# Designing a nanobody against an Ada metal-binding domain

The target is an Ada DNA repair metal-binding domain-containing protein from Alphaproteobacteria.

Target sequence: MCDDDTRWRAIETCDVKAAGTFVYGRDADRIYHSPICRTRPERDGVRFFDTPEAARQQGFRPCKDCYPDQAAWLAGASRWM

Starting nanobody, numbered sequentially: QVQLQESGGGLVQTGGSLRLSCKASGRTSDILIMAWSRQAPGKQREFVASILAEDGETYYSGSVKGRFTVSRDNAKETVYLQMNDLKPEDSAVYYCAALLDEDDDDRPRLPVYWGRGTQVTVSS

In silico complex, binder last:
């Protein structure tokens, strides 16, 4: 039920509940973000990752403005640690 | 930015209860999530509970679910942690945290701020 269209909708609406369920990034800069990040990506450029670890394994680095690992942790994704 | 100050820690017997408070001051209208964590000596910091400012939805770690309740008083900008049925393994320094949405024109950010902590000790 957590498909890419559902994840995209969470980004569009800045859904705080999604901060604990996925991260996203763009190959253009290889930075991954919390779904609630203030960046405004285009749908076509976005890759979704189930966890910050999955994004890091693909060479992505965390966004220095939205702190995606901390946001996920506080949003209830504590099991990822 | 916000400042967070925890209070309500202390010494309590196994099976007892304590209520922790965390008062936020500063840019408190920017808070998206308030949370509690804890750290016992020699252990990693552990998530305890959180509450979303938007709708009051709460999340709990498995180790405290059913025993602890997080709540928020928006008028006082205070978050509480009601801890019931306390066990020796709940002994730790408890830290309050807040995730903010700081919409600075130049650099919008989602920082996390931490309090200094309050000690909870549960005796056998």
């Amino acid at each position: 039920m957590c498909d890419d269209d559902t994840r995209w909708r969470a980004i569009e609406t800045c859904d705080v509940k999604a901060a604990g369920t996925f991260v996203y990034g763009r190959d253009a800069d290889r930075i991954y973000h919390s779904p609630i990040c203030r960046t405004r990506p285009e749908r076509d450029g976005v890759r979704f990752f189930d966890t910050p670890e999955a994004a890091r394994q693909q060479g992505f680095r965390p966004c220095k403005d939205c702190y995606p690992d901390q946001a996920a942790w506080l949003a209830g994704a504590s099991r990822w640690m | 930015q916000v400042q967070l100050q925890e209070s309500g820690g202390g010494l309590v017997q196994t099976g007892g209860s304590l209520r922790l408070s965390c008062k936020a001051s500063g840019r408190t209208s920017d808070i998206l999530i308030m949370a509690w964590s804890r750290q016992a000596p020699g252990k990693q910091r552990e998530f305890v509970a959180s509450i979303l400012a938007e709708d009051g939805e709460t999340y709990y770690s498995g180790s405290v679910k059913g025993r602890f309740t997080v709540s928020r008083d928006n008028a006082k900008e205070t978050v509480y942690l009601q801890m019931n049925d306390l066990k020796p393994e709940d002994s730790a320094v408890y830290y309050c945290a807040a995730l903010l949405d700081e919409d600075d024109d130049d650099r919008p950010r989602l920082p996390v701020y931490w309090g200094r902590g309050t000690q909870v000790t549960v005796s056998s």

All structures here are computed, so every effect on binding is a prediction, not a measurement.

## Ser50→Asp and Arg109→Phe

Binder Ser50 in CDR2 hydrogen-bonds to the backbone of target Leu74, while Arg109 in CDR3 rests against target Asp65. What happens with aspartate and phenylalanine in their places?

The predicted effect is strongly negative. No reliable pose emerges, though a carboxylate may be a poor substitute for serine's hydrogen-bond donor.

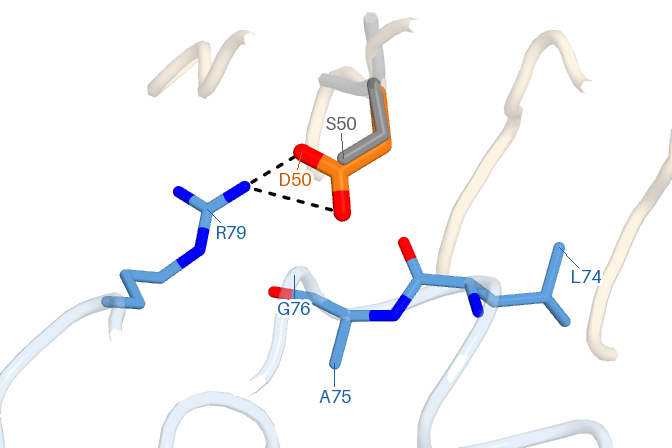
Ser50→Asp near target Leu74, Ala75 and Gly76, with the old side chain gray, the new one orange and target residues blue. These views use one predicted model apiece and draw its polar contacts as dashes; the discussion ignores those that don't recur across predictions.

## Asp55→Asn and Leu110→Ile

Asp55 in CDR2 forms a salt bridge with target Lys17. Leu110 in CDR3 touches target Ile36 and Cys66, and its backbone hydrogen-bonds to that of target Asp65. How do two conservative mutations fare?

The ranking is essentially unchanged, and the parent sequence stays. Ile110 preserves leucine's contacts, Asn55 loses the bridge, and binder Leu32 meets target Val16. That bridge may be dispensable, or its loss offset.

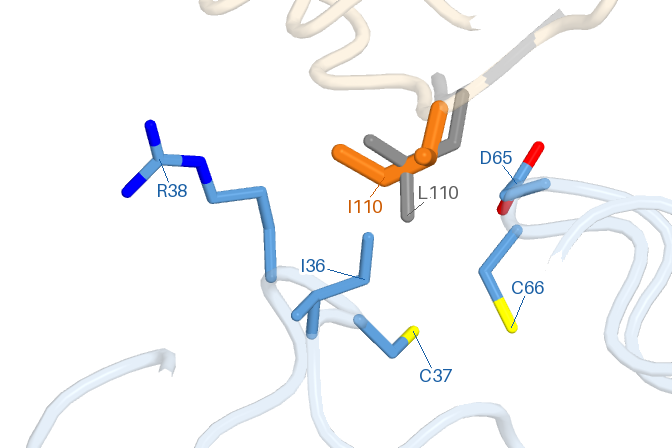
Leu110→Ile beside target Ile36, Asp65 and Cys66.

## Arg107→Thr and Arg109→Tyr

Both CDR3 arginines lie against target Asp65. What follows when they become threonine and tyrosine?

This candidate ranks lower and cannot be placed with confidence. Removing two positive charges near an aspartate plausibly costs electrostatic attraction.

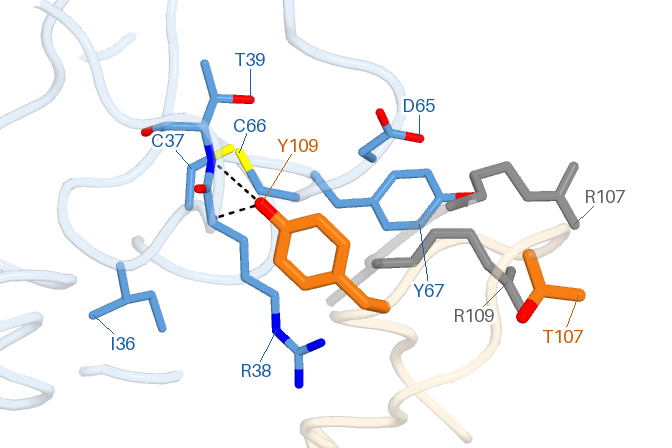
Arg107→Thr and Arg109→Tyr near target Arg38, Asp65 and Tyr67.

## Arg109→Lys and Val112→Phe

In CDR3, Arg109 contacts target Asp65, and Val112 touches target Gln70 and Leu74. How do lysine and phenylalanine compare?

By the model, the nanobody is less likely to bind, and its pose is uncertain. Lysine keeps the charge, so crowding by the ring is a reasonable suspect, but neither mutation is tested alone.

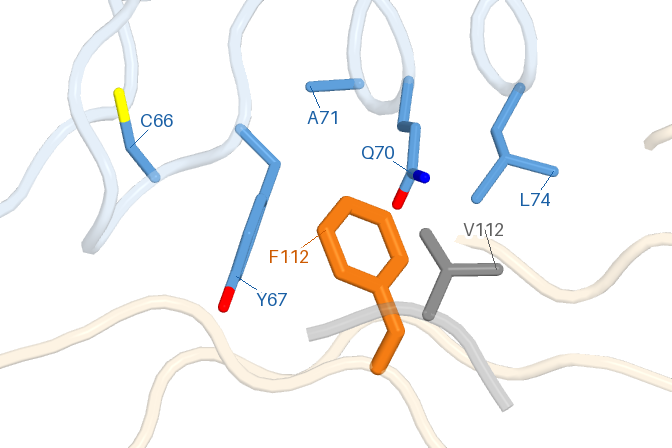
Val112→Phe near target Tyr67, Gln70 and Leu74.

## Pro108→Leu and Arg109→His

Pro108 in CDR3 sits against target Arg38, and its neighbor Arg109 against target Asp65. What do leucine and histidine do here?

The predicted effect is positive, and both enter the parent sequence. Each keeps its predecessor's partner. Binder Arg107 gains a hydrogen bond to the backbone of target Lys64, while binder Asp103 stops packing against target Arg38. Replacing the rigid proline may let the loop settle differently.

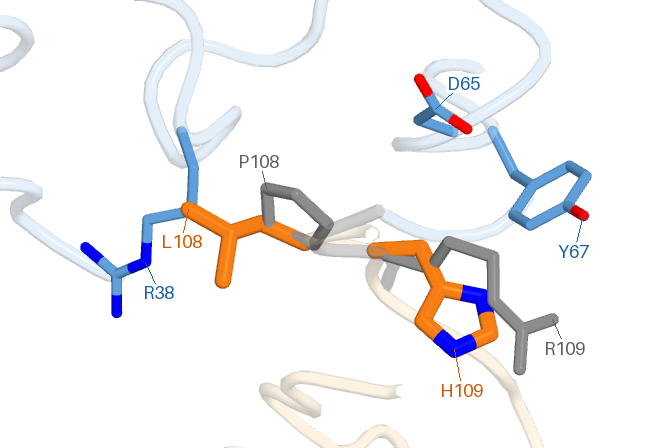
Pro108→Leu and Arg109→His with target Arg38, Asp65 and Tyr67.

## Leu52→Ile and Pro111→Gly

Leu52 in CDR2 touches target Val16 and Lys17, whereas Pro111 in CDR3 has no consistent partner. Where do isoleucine and glycine leave the ranking?

The candidate ranks higher and becomes the parent sequence. Ile52 keeps only target Val16, Gly111 grazes target Tyr67, and binder Val112 now lies against that ring. Binder Glu57 loses its salt bridge to target Lys17, and binder Arg107 its recent hydrogen bond. A more flexible CDR3 may fit well enough to outweigh those losses.

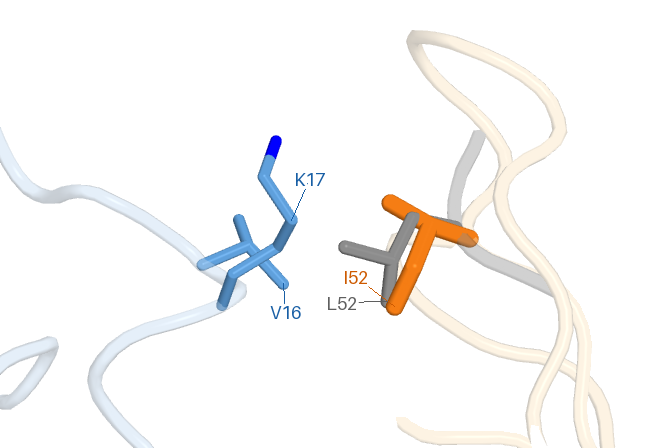
Leu52→Ile beside target Val16 and Lys17.

## Leu108→Pro and Leu110→Asn

Binder Leu108 contacts target Arg38, and binder Leu110 covers target Ile36 and Cys66. What if proline returns and position 110 turns polar?

Binding becomes less likely, by the model. Pro108 still meets Arg38, and binder Arg45 reaches target Trp73. Asn110 retains Cys66 and the backbone bond but loses Ile36, suggesting that this hydrophobic contact matters.

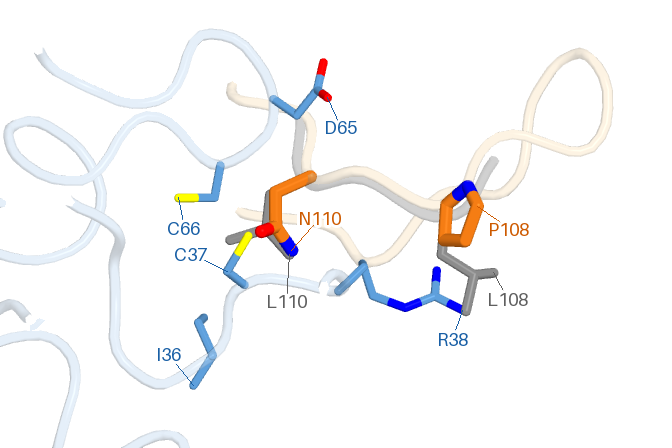
Leu108→Pro and Leu110→Asn near target Ile36, Arg38 and Cys66.

## Arg107→Thr and Leu110→Val

Binder Arg107 now forms a salt bridge with target Asp65, and binder Leu110 still touches target Ile36 and Cys66. How do shorter side chains fare?

They rank lower. Thr107 leaves Asp65, Val110 misses Ile36, and binder Asp101 stops packing against target Arg38. Shorter reach probably costs more than is recovered by binder Arg45 meeting target Trp73 and binder Glu57 bridging to target Lys17.

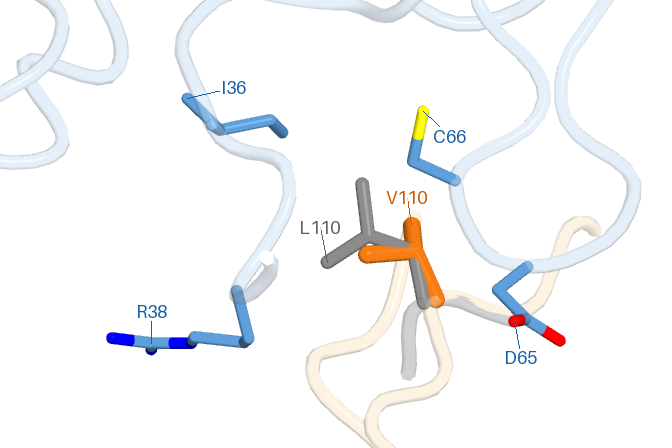
Leu110→Val with target Ile36, Asp65 and Cys66.

## Ile33→Gly and Tyr59→Ser

Ile33 in CDR1 nestles among target Val16, Leu74 and Ala75, while Tyr59 in CDR2 lies on target Ala75 and Gly76. What comes of substituting glycine and serine?

The model finds this candidate far less likely to bind and gives no dependable pose. Both mutations remove side-chain surface, presumably leaving a nonpolar patch of the target poorly covered.

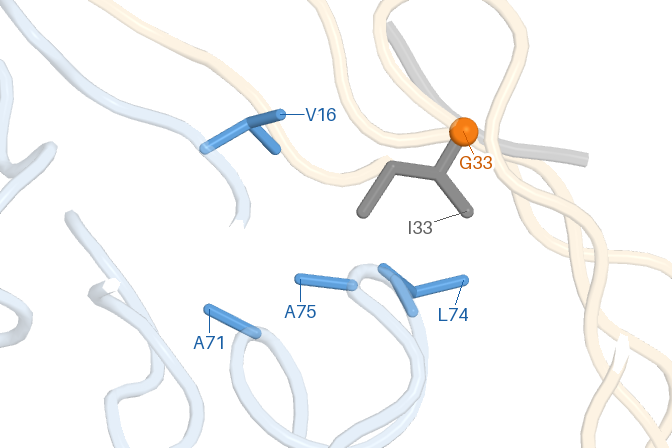
Ile33→Gly near target Val16, Leu74 and Ala75.

## Ile52→Val and Leu110→Tyr

Binder Ile52 touches target Val16, and binder Leu110 meets target Ile36 and Cys66. What if the first shrinks and the second becomes aromatic?

The pair ranks far lower, with no trustworthy placement. Tyrosine may be too bulky for the site, although valine could contribute.

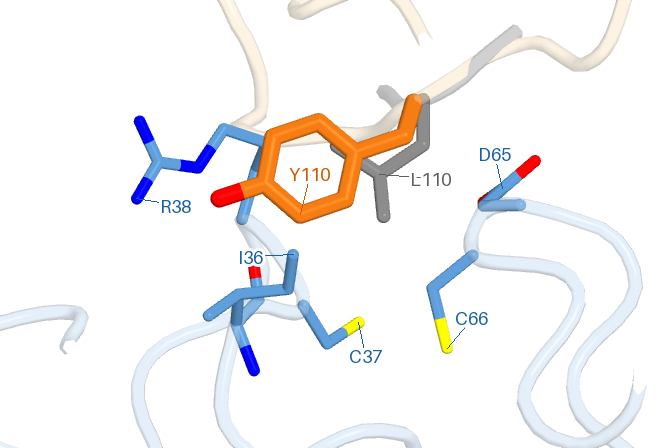
Leu110→Tyr overlaid on the parent's pose, near target Ile36, Asp65 and Cys66.

## Asp55→Pro and Leu110→Tyr

Binder Asp55 pairs with target Lys17. How does proline there combine with the same tyrosine, replacing the leucine beside target Ile36 and Cys66?

The predicted effect is again strongly negative, and the pose unresolved. The shared tyrosine is the likeliest cause, though proline also removes a charge and could distort CDR2.

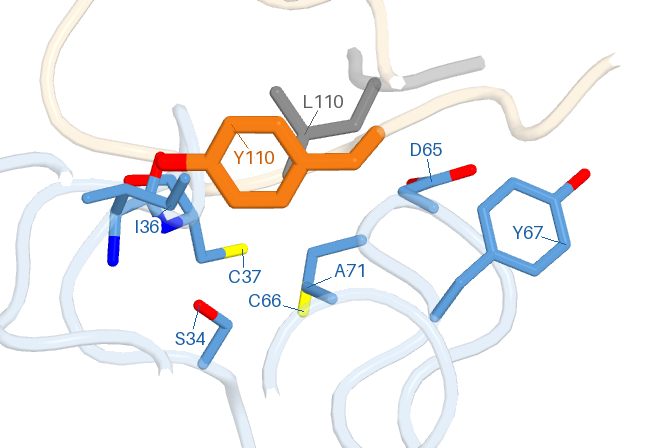
Leu110→Tyr superimposed on the parent's pose, with target Ile36, Cys66 and Tyr67.

## Glu57→Asp and Leu100→Thr

Glu57 in CDR2 leans on target Lys17, while Leu100 in CDR3 makes no lasting target contact. What do a shorter acid and a threonine bring?

By the model, binding is more likely, so both mutations carry forward. Asp57 keeps the contact with Lys17 and adds a salt bridge, perhaps because its carboxylate is better placed. Thr100 stays off the target but could act indirectly.

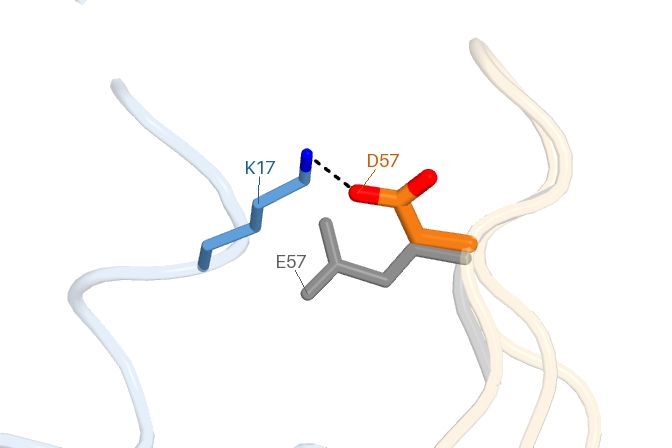
Glu57→Asp beside target Lys17.

## Tyr59→Arg and Asp106→Gly

Binder Tyr59 now only brushes target Lys17, Ala75 and Gly76, and Asp106 in CDR3 has no regular partner. Do arginine and glycine change anything?

The candidate ranks higher and replaces the parent sequence. Arg59 skims Lys17 and Ala75, and Gly106 makes no stable contact, so the contacts do not explain the gain.

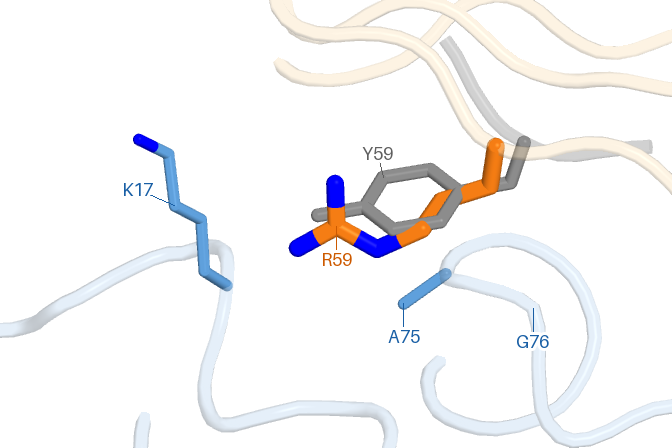
Tyr59→Arg near target Lys17, Ala75 and Gly76.

## Ala35→Ile and Leu108→Tyr

Ala35 in CDR1 just reaches target Leu74, and binder Leu108 rests on target Arg38. What does enlarging both do?

It has a large negative predicted effect. Ile35 presses against Leu74 and Tyr108 keeps Arg38, but binder Ile33 and Ser50 lose their hold on Leu74, and binder Phe47 leaves target Ser78. Bulk at position 35 may wedge these neighboring contacts apart.

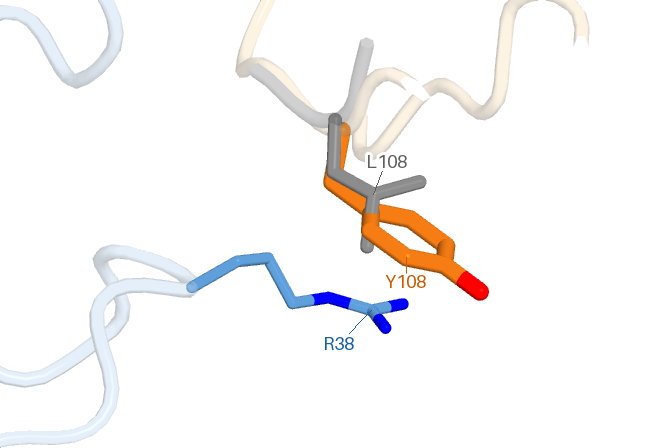
Leu108→Tyr beside target Arg38.

## Leu32→Val and Leu110→Phe

Leu32 in CDR1 touches target Val16, and binder Leu110 sits on target Ile36 and Cys66. How do valine and phenylalanine perform?

This candidate ranks much lower. Val32 loses Val16, and binder Asp57 loses its bridge to target Lys17. Phe110 keeps leucine's contacts, but accommodating its ring may shift the binder, consistent with the tyrosine results.

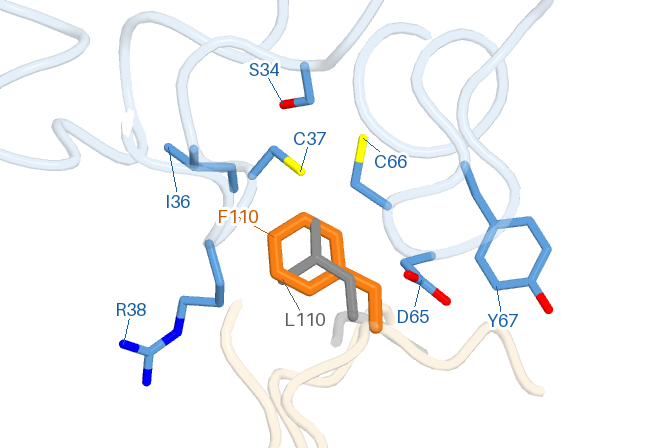
Leu110→Phe among target Ile36, Cys66 and Tyr67.

## Ile52→Asp and Arg59→Tyr

Binder Ile52 contacts target Val16, while binder Arg59 lightly touches target Lys17 and Ala75. What results from introducing an acid and restoring tyrosine?

The predicted effect is negative. Asp52 trades Val16 for a salt bridge with Lys17, binder Asp57 stops packing against that lysine, and Tyr59 makes only glancing contacts. The bridge may not repay the lost nonpolar packing, though the reversion could also matter.

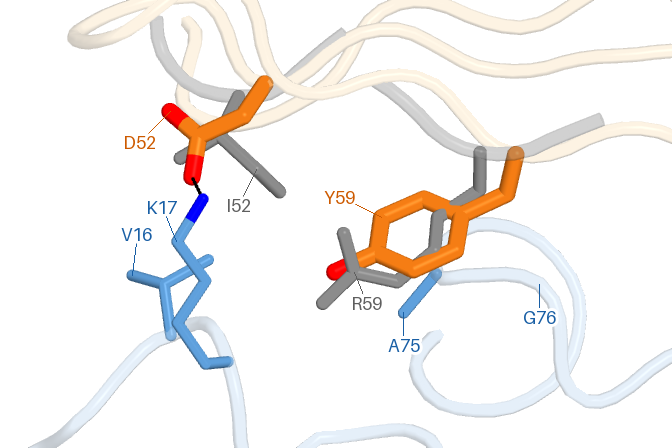
Ile52→Asp and Arg59→Tyr with target Val16, Lys17, Ala75 and Gly76.

## What this target wants from a binder

The best design overall ranks far higher than the start. It carries Leu52→Ile, Glu57→Asp, Tyr59→Arg, Leu100→Thr, Asp106→Gly, Pro108→Leu, Arg109→His and Pro111→Gly, and its interface is predicted with confidence.

Final sequence: QVQLQESGGGLVQTGGSLRLSCKASGRTSDILIMAWSRQAPGKQREFVASIIAEDGDTRYSGSVKGRFTVSRDNAKETVYLQMNDLKPEDSAVYYCAALTDEDDDGRLHLGVYWGRGTQVTVSS

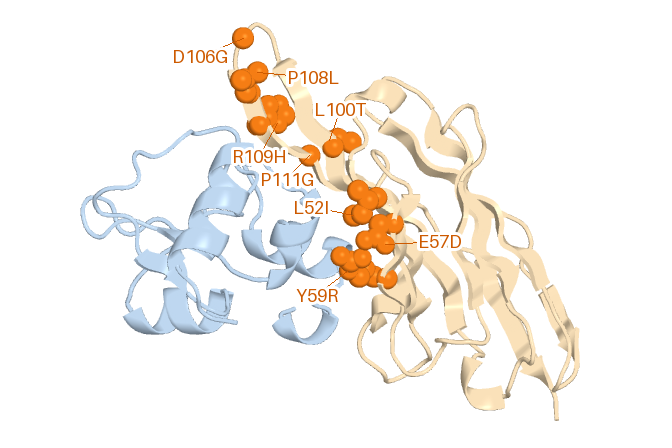
The final complex, with the target pale blue, the binder pale orange and mutated side chains as orange spheres.

The predictions favor nonpolar coverage of target Val16, Leu74 and Ala75, supplied by binder Leu32, Ile33 and Ile52. Framework Ser37, Phe47 and Trp114 surround target Trp73, while binder Leu99 meets target Ala71 and binder Val112 meets target Tyr67 and Gln70. The clearest preference is at binder position 110, where leucine or isoleucine reaches both target Ile36 and Cys66 and keeps the backbone bond to target Asp65.

They also favor complementary polar partners: binder Asp57 and, less critically, Asp55 for target Lys17; binder Asp101 for target Arg38; binder Arg107 for target Asp65; and binder Ser50 for the backbone of target Leu74.

Because the mutations come in pairs, single-position lessons remain inferences. With that caution, the predictions disfavor aromatic, shorter or polar side chains at binder position 110, added bulk at 35 or 112, acids at 50 or 52, and trimming Ile33 or Arg107.